Designing a nanobody against ribosomal protein bS20

The target was bS20, a protein of the small ribosomal subunit, from the Patescibacteria group. The site lay on helices, where leucine, phenylalanine and alanine side chains sat among lysines and arginines.

Target sequence: MPNTKSAKKALRQAQRRRVVNIRKKRALASTLKNFEKALEAKNKAEALRLFPLVQKELDKSAKTHIITKNTASRKKSRLAARLKKLSA

Starting nanobody: QVQLQESGGGLVQPGGSLRLSCAASGSISNIIIMGWYRQVPGKERELVATITDNGSTIFADSARGRFTISRGNAKNTVYLQMNNLKPEDTAVYYCWSMYRYGPGFSTWGQGTQVTVSS

Modelled complex:
């Protein structure tokens, strides 16, 4: 049978991880939303200003397993293409 | 796949000028945008200026009117001419490029220090 102290420690660790993951998901979502707003408004300067932050958040999210590496790569590719089209 | 090398940074007095250069090497035919960002320690990188392969330019408000950006002729080099420099322009300046194809889609240089102080 599992040790009560060991089970309580495992639960505490899982709850801490959940809180951290929620914060990371919110940071990614907020950054993407702001970038998409700039693209939608055709605000070239704002989109270029935000692009490094978007890339940073996608890379962090992949490194910490909030999204897969393949998902991050695809999102970066699509956002770069949209930025390129806006800047043309 | 593309490598960027900055040069031209240094110490300059307020009101002075500097010209930064960024030379691209590798798969350079794929580059569609080149430009400059800058970073003060403890802050995020901020846009300074970009130039597209067709010559279109974009400037941050802080750079407009004082800085110009241009591309070299047959060389894959971008220049940032910075005039009337102010202490608040002190930062590490990073060259940046975006490609049409390939993994990563953009690359940073290693940066060059610009210091404006009396």
């Amino acid at each position: 049978m599992p040790n009560t102290k060991s089970a309580k420690k495992a639960l505490r660790q899982a709850q801490r991880r959940r809180v951290v993951n929620i914060r990371k998901k919110r940071a990614l979502a907020s950054t993407l939303k702001n970038f998409e707003k700039a693209l939608e408004a055709k605000n070239k300067a704002e989109a270029l200003r935000l692009f490094p932050l978007v890339q940073k958040e996608l890379d962090k999210s992949a490194k910490t397993h909030i999204i897969t590496k393949n998902t991050a790569s695809r999102k970066k590719s699509r956002l770069a293409a949209r930025l390129k089209k806006l800047s043309a | 796949q593309v490598q960027l090398q900055e040069s031209g940074g240094g110490l300059v007095q307020p009101g002075g000028s500097l010209r930064l250069s960024c030379a691209a090497s590798g798969s350079i035919s794929n580059i569609i945008i080149m430009g400059w960002y800058r970073q003060v320690p403890g802050k995020e990188r901020e846009l300074v200026a970009t130039i597209t392969d067709n010559g279109s330019t974009i400037f941050a408000d802080s750079a407009r009117g004082r800085f110009t950006i241009s591309r070299g002729n047959a060389k894959n080099t971008v220049y940032l001419q910075m005039n009337n420099l102010k202490p608040e322009d002190t930062a590490v300046y990073y060259c940046w490029s975006m490609y049409r194809y390939g993994p990563g889609f953009s690359t940073w240089g290693q940066g060059t220090q610009v210091t404006v102080s009396s």

All structures came from modeled complexes, and every binding outcome was a prediction rather than a measurement. Residues are numbered sequentially along each chain, not by an antibody scheme. Substitutions were always in the binder, and each design was compared with its parent, the best design up to that point.

1. The first design changed I to G at position 58 in CDR2 and R to K at position 100 in CDR3. I58 had packed against target K44, A45 and L48, while R100 lay near the like charge of target K84. The variant was predicted to be far less able to bind. No reliable pose emerged. Removing a packing side chain seemed a likelier cause than exchanging positive charges, though neither was tested alone.

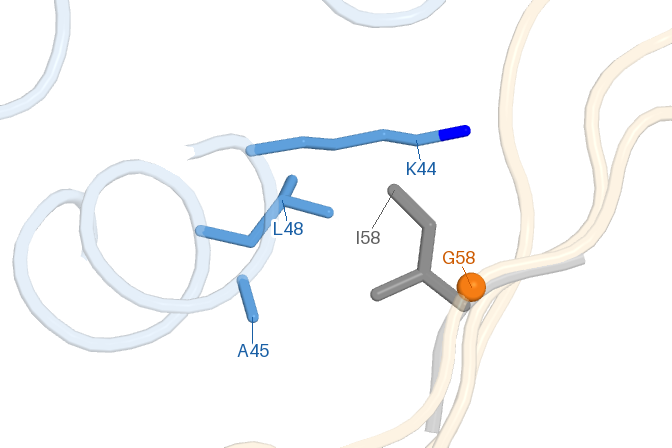
I to G at position 58 beside target K44, A45 and L48, with the old side chain gray, the new one orange and target residues blue. Throughout, dashed lines are the polar contacts of just the one model drawn; some don't hold up in repeat predictions, and the text doesn't count them.

2. Next came I to D at position 32 in CDR1 and N to K at position 54 in CDR2. I32 had rested against target K84, and N54 had no steady contact. The predicted verdict was improved binding, and this design became the parent. D32 kept the packing and added a salt bridge to K84, while K54 stayed free. Pairing opposite charges may have helped, but the credit belonged to both substitutions together.

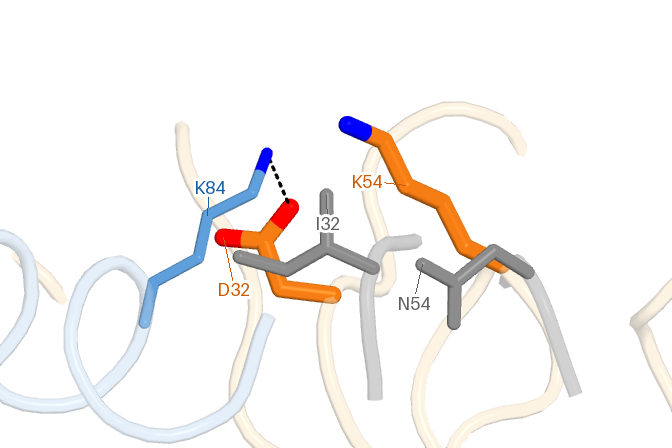
I to D at position 32 and N to K at position 54, with target K84.

3. This design changed I to P at position 33 and D to R at position 53. I33 had packed on target L48, and D53 had formed a salt bridge with target K84. The binder was expected to rank below its parent. Neither new residue held a contact, and binder D32 also lost K84. Arginine plausibly suited this positive neighborhood poorly, and proline may have distorted CDR1.

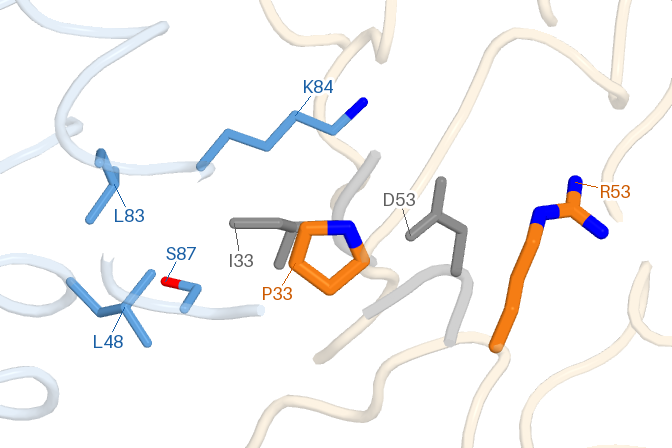
I to P at position 33 and D to R at position 53, near target L48, L83, K84 and S87.

4. The substitutions were D to T at position 32 and G to L at position 102. D32 had both packed and paired its charge with target K84, whereas G102 had no stable partner. The variant was modeled as less able to bind. T32 kept only the packing, L102 gained nothing, and binder M98 lost target L83. The cost may have come from replacing a flexible CDR3 glycine as much as from losing the charge.

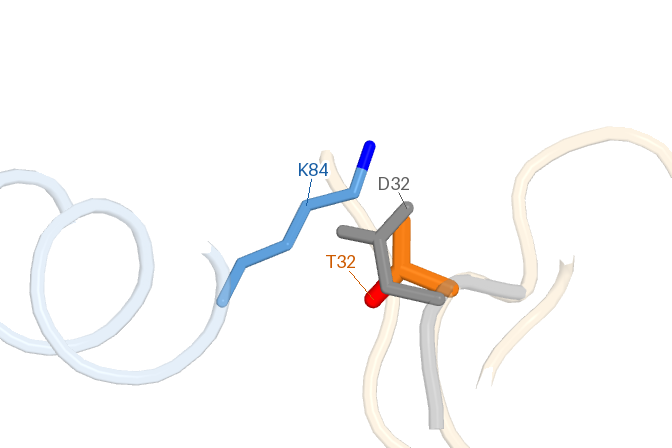
D to T at position 32, beside target K84.

5. Two CDR3 neighbors changed, F to W at position 105 and S to D at position 106. F105 had packed on target K76, and S106 had hydrogen-bonded to target Q55, including through its backbone. The computed verdict was greatly reduced binding. W105 spread over target S73, K76 and S77, but D106 lost the backbone bond, and binder W96 and M98 lost target P52 and A80, respectively. The larger ring or new charge may have unsettled the loop.

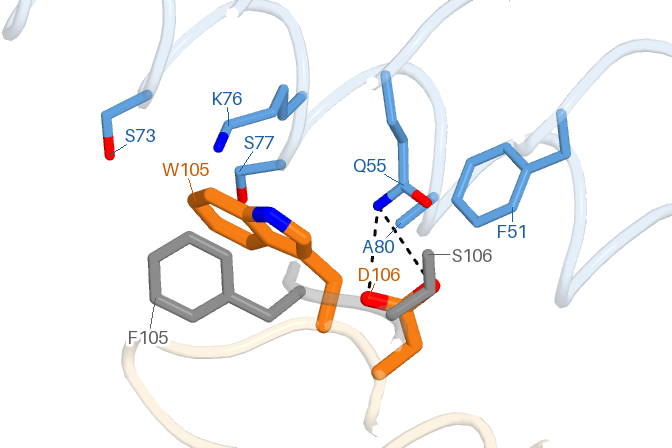
F to W at position 105 and S to D at position 106, near target Q55, S73, K76 and S77.

6. This design combined S to G at position 56 with W to R at position 96. S56 had only grazed target S87 and A88, while W96 lay against target L48, F51 and P52. The binder was predicted to fall far below its parent. The complex could not be modeled with confidence. Putting a charge in place of a broad ring on a hydrophobic patch was the likeliest explanation.

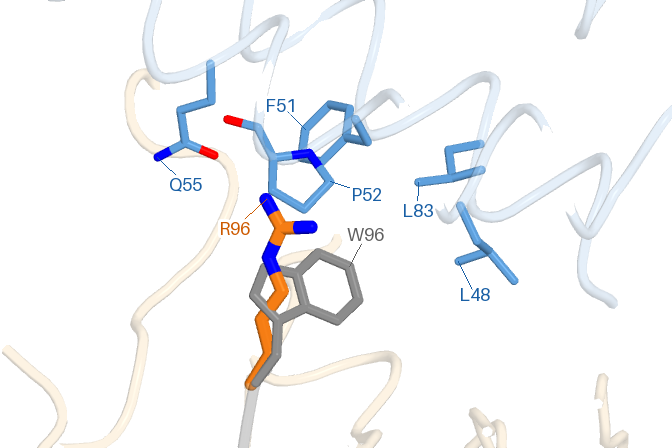
W to R at position 96, laid onto the parent's pose, with target L48, F51 and P52.

7. Here D went to Y at position 32 and P to S at position 103. D32 had held its salt bridge to target K84, and P103 had brushed target K76. The variant was predicted to bind about as well, so the parent stayed. Y32 packed on K84 and hydrogen-bonded to the backbone of target A88, while S103 made no lasting contact. The salt bridge therefore appeared replaceable.

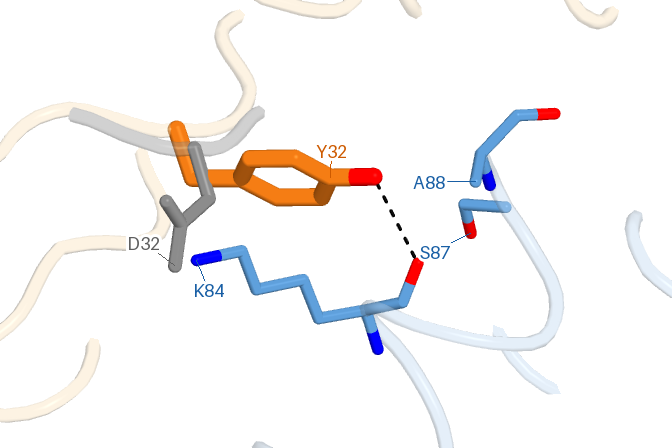
D to Y at position 32, with target K84, S87 and A88.

8. The next pair was M to L at position 98 and P to R at position 103. M98 had packed against target F51, A80, L83 and K84, while P103 only skimmed target K76. The modeled verdict was improved binding, and both substitutions were carried forward. L98 retained just F51, and R103 still barely reached K76. These contacts did not explain the gain.

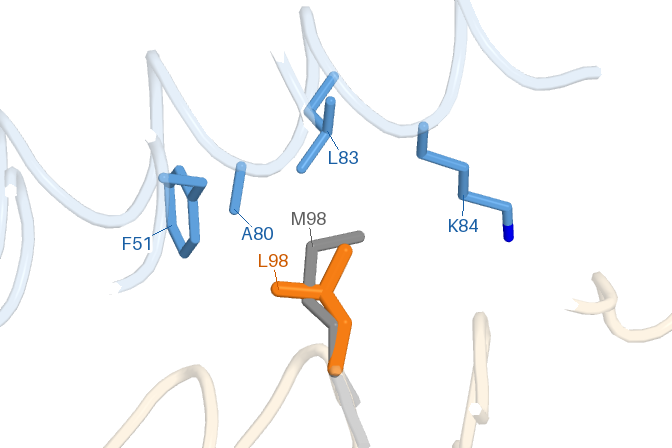
M to L at position 98, with target F51, A80, L83 and K84.

9. This design changed T to V at position 50 and S to Y at position 106. T50 had packed on target L48, and S106 had hydrogen-bonded to target Q55. The binder was expected to rank below the new parent. V50 kept L48, and Y106 traded the hydrogen bonds for packing on target F51, Q55 and K76. Binder L98 lost F51, suggesting that the ring rearranged neighboring contacts.

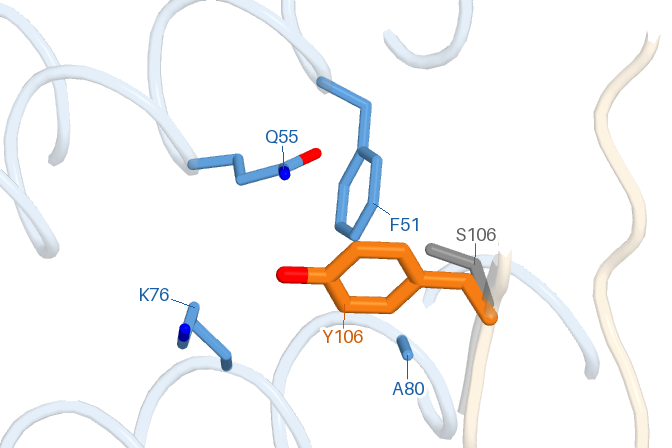
S to Y at position 106 near target F51, Q55 and K76, with the old binder laid onto the new pose.

10. The substitutions were D to G at position 32 and F to Y at position 105. D32 had packed and salt-bridged with target K84, and F105 had lain on target K76 and S77. The variant was predicted to be about as able to bind, and the parent was kept. Neither new residue touched the target steadily. Binder L98 and Y99 picked up K84, however, which may have compensated.

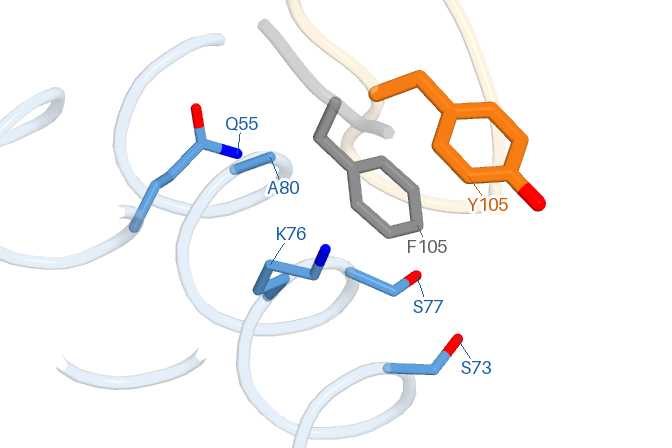
F to Y at position 105, near target K76, S77 and A80.

11. Within CDR1, I went to N at position 28 and I to V at position 33. I28 had no steady contact, and I33 only grazed target L48 and S87. The computed verdict was sharply reduced binding. Neither replacement engaged the target, and binder W96 lost target P52. So small a contact change hardly explained the drop; the isoleucines may have supported the loop's shape.

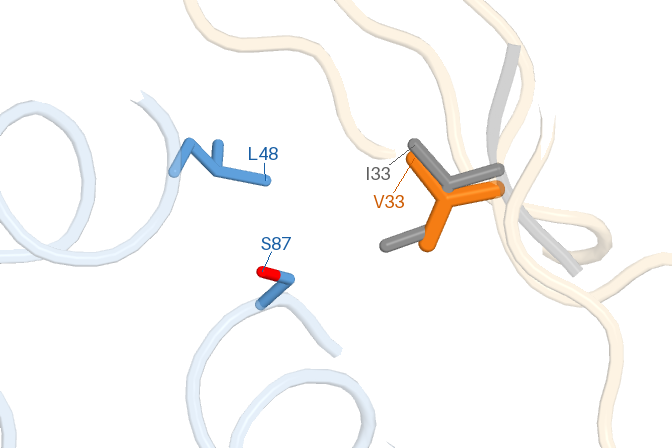
I to V at position 33, near target L48 and S87.

12. This design changed L to F at position 98 and F to Y at position 105. L98 had packed on target F51, and F105 on target K76 and S77. The binder was predicted to rank below its parent. F98 extended to target A80, L83 and K84, and Y105 added A80, but binder S106 lost its hydrogen bonds to target Q55. Since Y105 had been tolerated in design 10, crowding by F98 was a reasonable suspect.

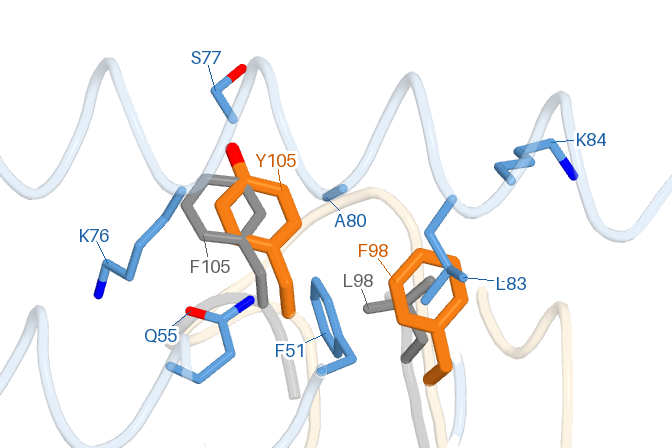
L to F at position 98 and F to Y at position 105, with target F51, K76, S77, A80, L83 and K84.

13. Next, I went to V at position 33 and D to E at position 53. I33 had lightly touched target L48 and S87, and D53 had paired with target K84. The variant was modeled as far less able to bind. V33 brushed only S87, and neither E53 nor binder D32 held a salt bridge to K84. Valine at 33 had now appeared in two large predicted losses, which implicated it without isolating it.

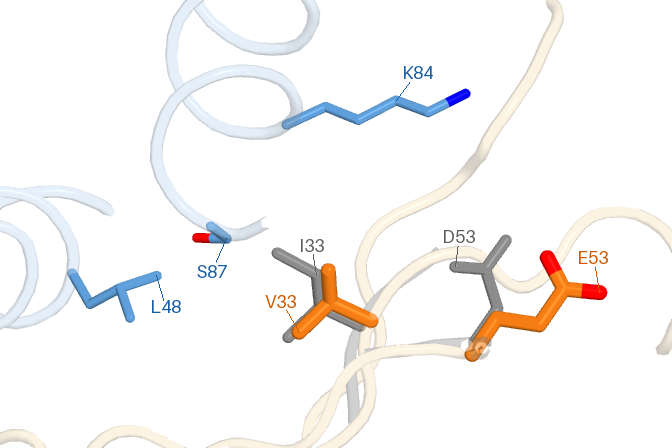
I to V at position 33 and D to E at position 53, near target L48, K84 and S87.

14. This design paired D to Y at position 32 with G to Y at position 104. D32 had packed and salt-bridged with target K84, while G104 had no steady contact. The predicted verdict was improved binding, making this the parent. Y32 still packed on K84. Y104 made a backbone hydrogen bond to target S77 and covered S77, A80, A81 and K84, though binder D53 lost its salt bridge. Because design 7 had included Y32 without gain, Y104 probably mattered more, as small helix residues leave room for a ring.

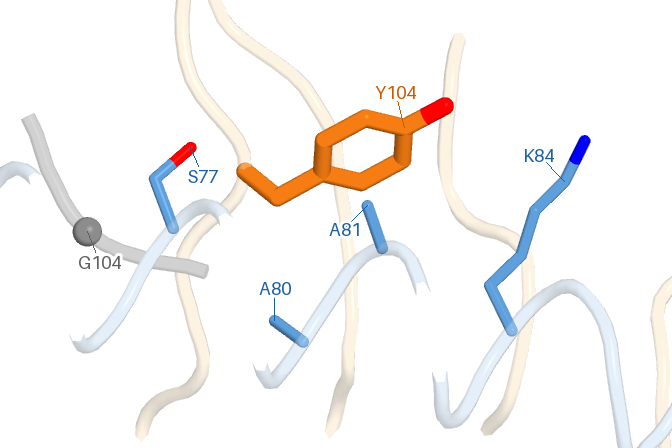
G to Y at position 104 with target S77, A80, A81 and K84, the old binder laid onto the new pose.

15. The substitutions were I to F at position 33 and T to P at position 57. I33 had skimmed target K84 and S87, and T57 had no regular partner. The binder was expected to rank alongside its parent, which was retained. F33 packed on target L48, L83 and S87, while P57 stayed free. A larger hydrophobic residue thus seemed acceptable at 33, although the added packing brought no evident gain.

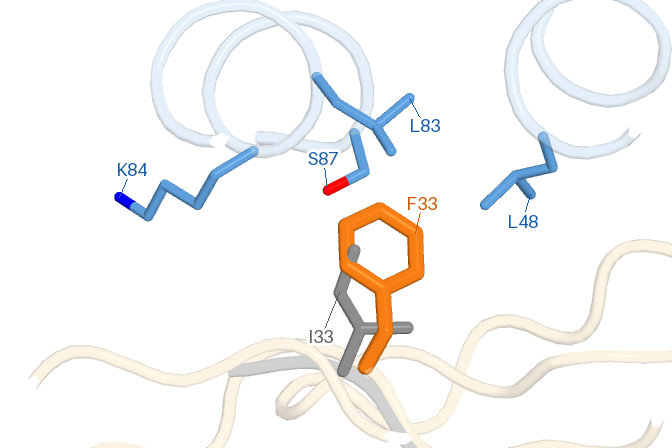
I to F at position 33, with target L48, L83, K84 and S87.

16. In CDR3, R went to S at position 103 and Y to E at position 104. R103 had hydrogen-bonded to target S73 and packed on target S77 and R74, despite the like charge. Y104 had covered target S77, A80, A81 and K84. The variant was predicted to be less able to bind. S103 only grazed target S73 and K76, and E104 held nothing. Even on this basic helix, negative charge apparently could not replace the lost packing.

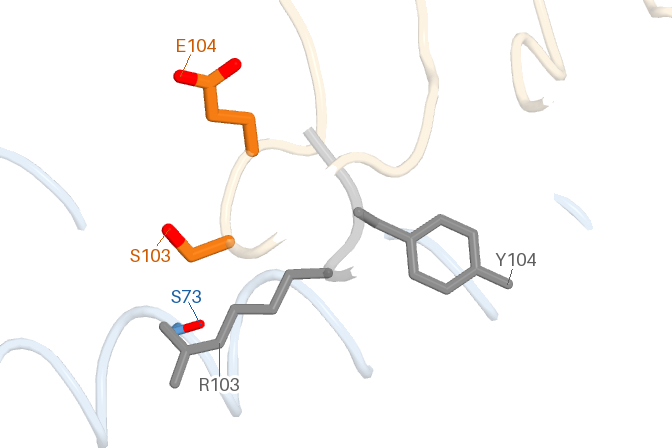
R to S at position 103 and Y to E at position 104 near target S73, with the old binder laid onto the new pose.

17. This design changed I to V at position 58 and S to M at position 106. I58 had packed on target K44, A45 and L48, and S106 had hydrogen-bonded to target Q55. The computed verdict was essentially unchanged binding, so the parent stood. V58 preserved the packing, unlike the earlier glycine. M106 lay against target F51, Q55 and K76, perhaps flexible enough to offset the lost bond.

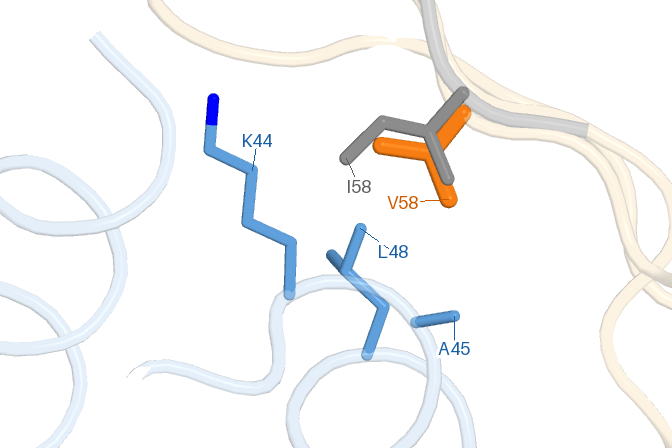
I to V at position 58, with target K44, A45 and L48.

The best overall was design 14, predicted to bind far better than the starting nanobody and modeled with a confident interface. It differed from the start by Y32, K54, L98, R103 and Y104.

Final sequence: QVQLQESGGGLVQPGGSLRLSCAASGSISNIYIMGWYRQVPGKERELVATITDKGSTIFADSARGRFTISRGNAKNTVYLQMNNLKPEDTAVYYCWSLYRYGRYFSTWGQGTQVTVSS

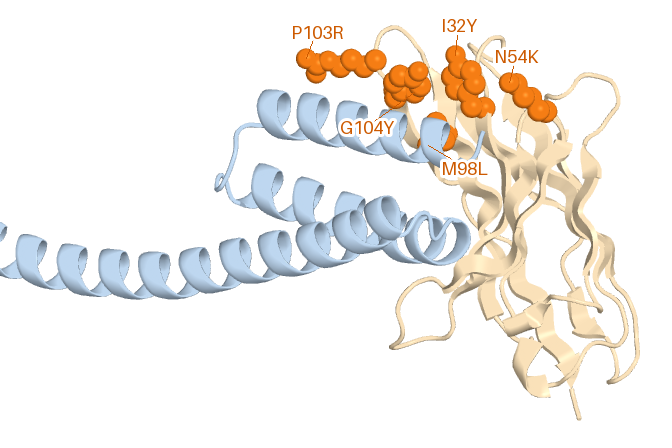
The final complex, with the target pale blue, the binder pale orange and side chains that differ from the start as orange spheres.

The predictions favored a binder that covered the hydrophobic patch at target L48, F51, P52 and L83. Binder Y37, L47, T50, W96, L98 and W108 did that work, with isoleucine or valine at 58 packing alongside. They also favored tyrosine at 104 over target S77, A80 and A81, with R103 reaching target S73. Binder E44 paired with target K56, and serine or methionine at 106 met target Q55. Target K84 did not require an acidic partner, and position 32 accepted varied side chains, whereas position 33 seemed to need a sizable hydrophobic one.

Since substitutions came in pairs, the warnings were provisional. The predictions disfavored designs with glycine at 58, arginine at 96, valine or proline at 33, arginine or glutamate at 53, and glutamate at 104. Designs with phenylalanine at 98, tryptophan at 105, or tyrosine or aspartate at 106 also fared poorly, even where the new side chain touched more of the target.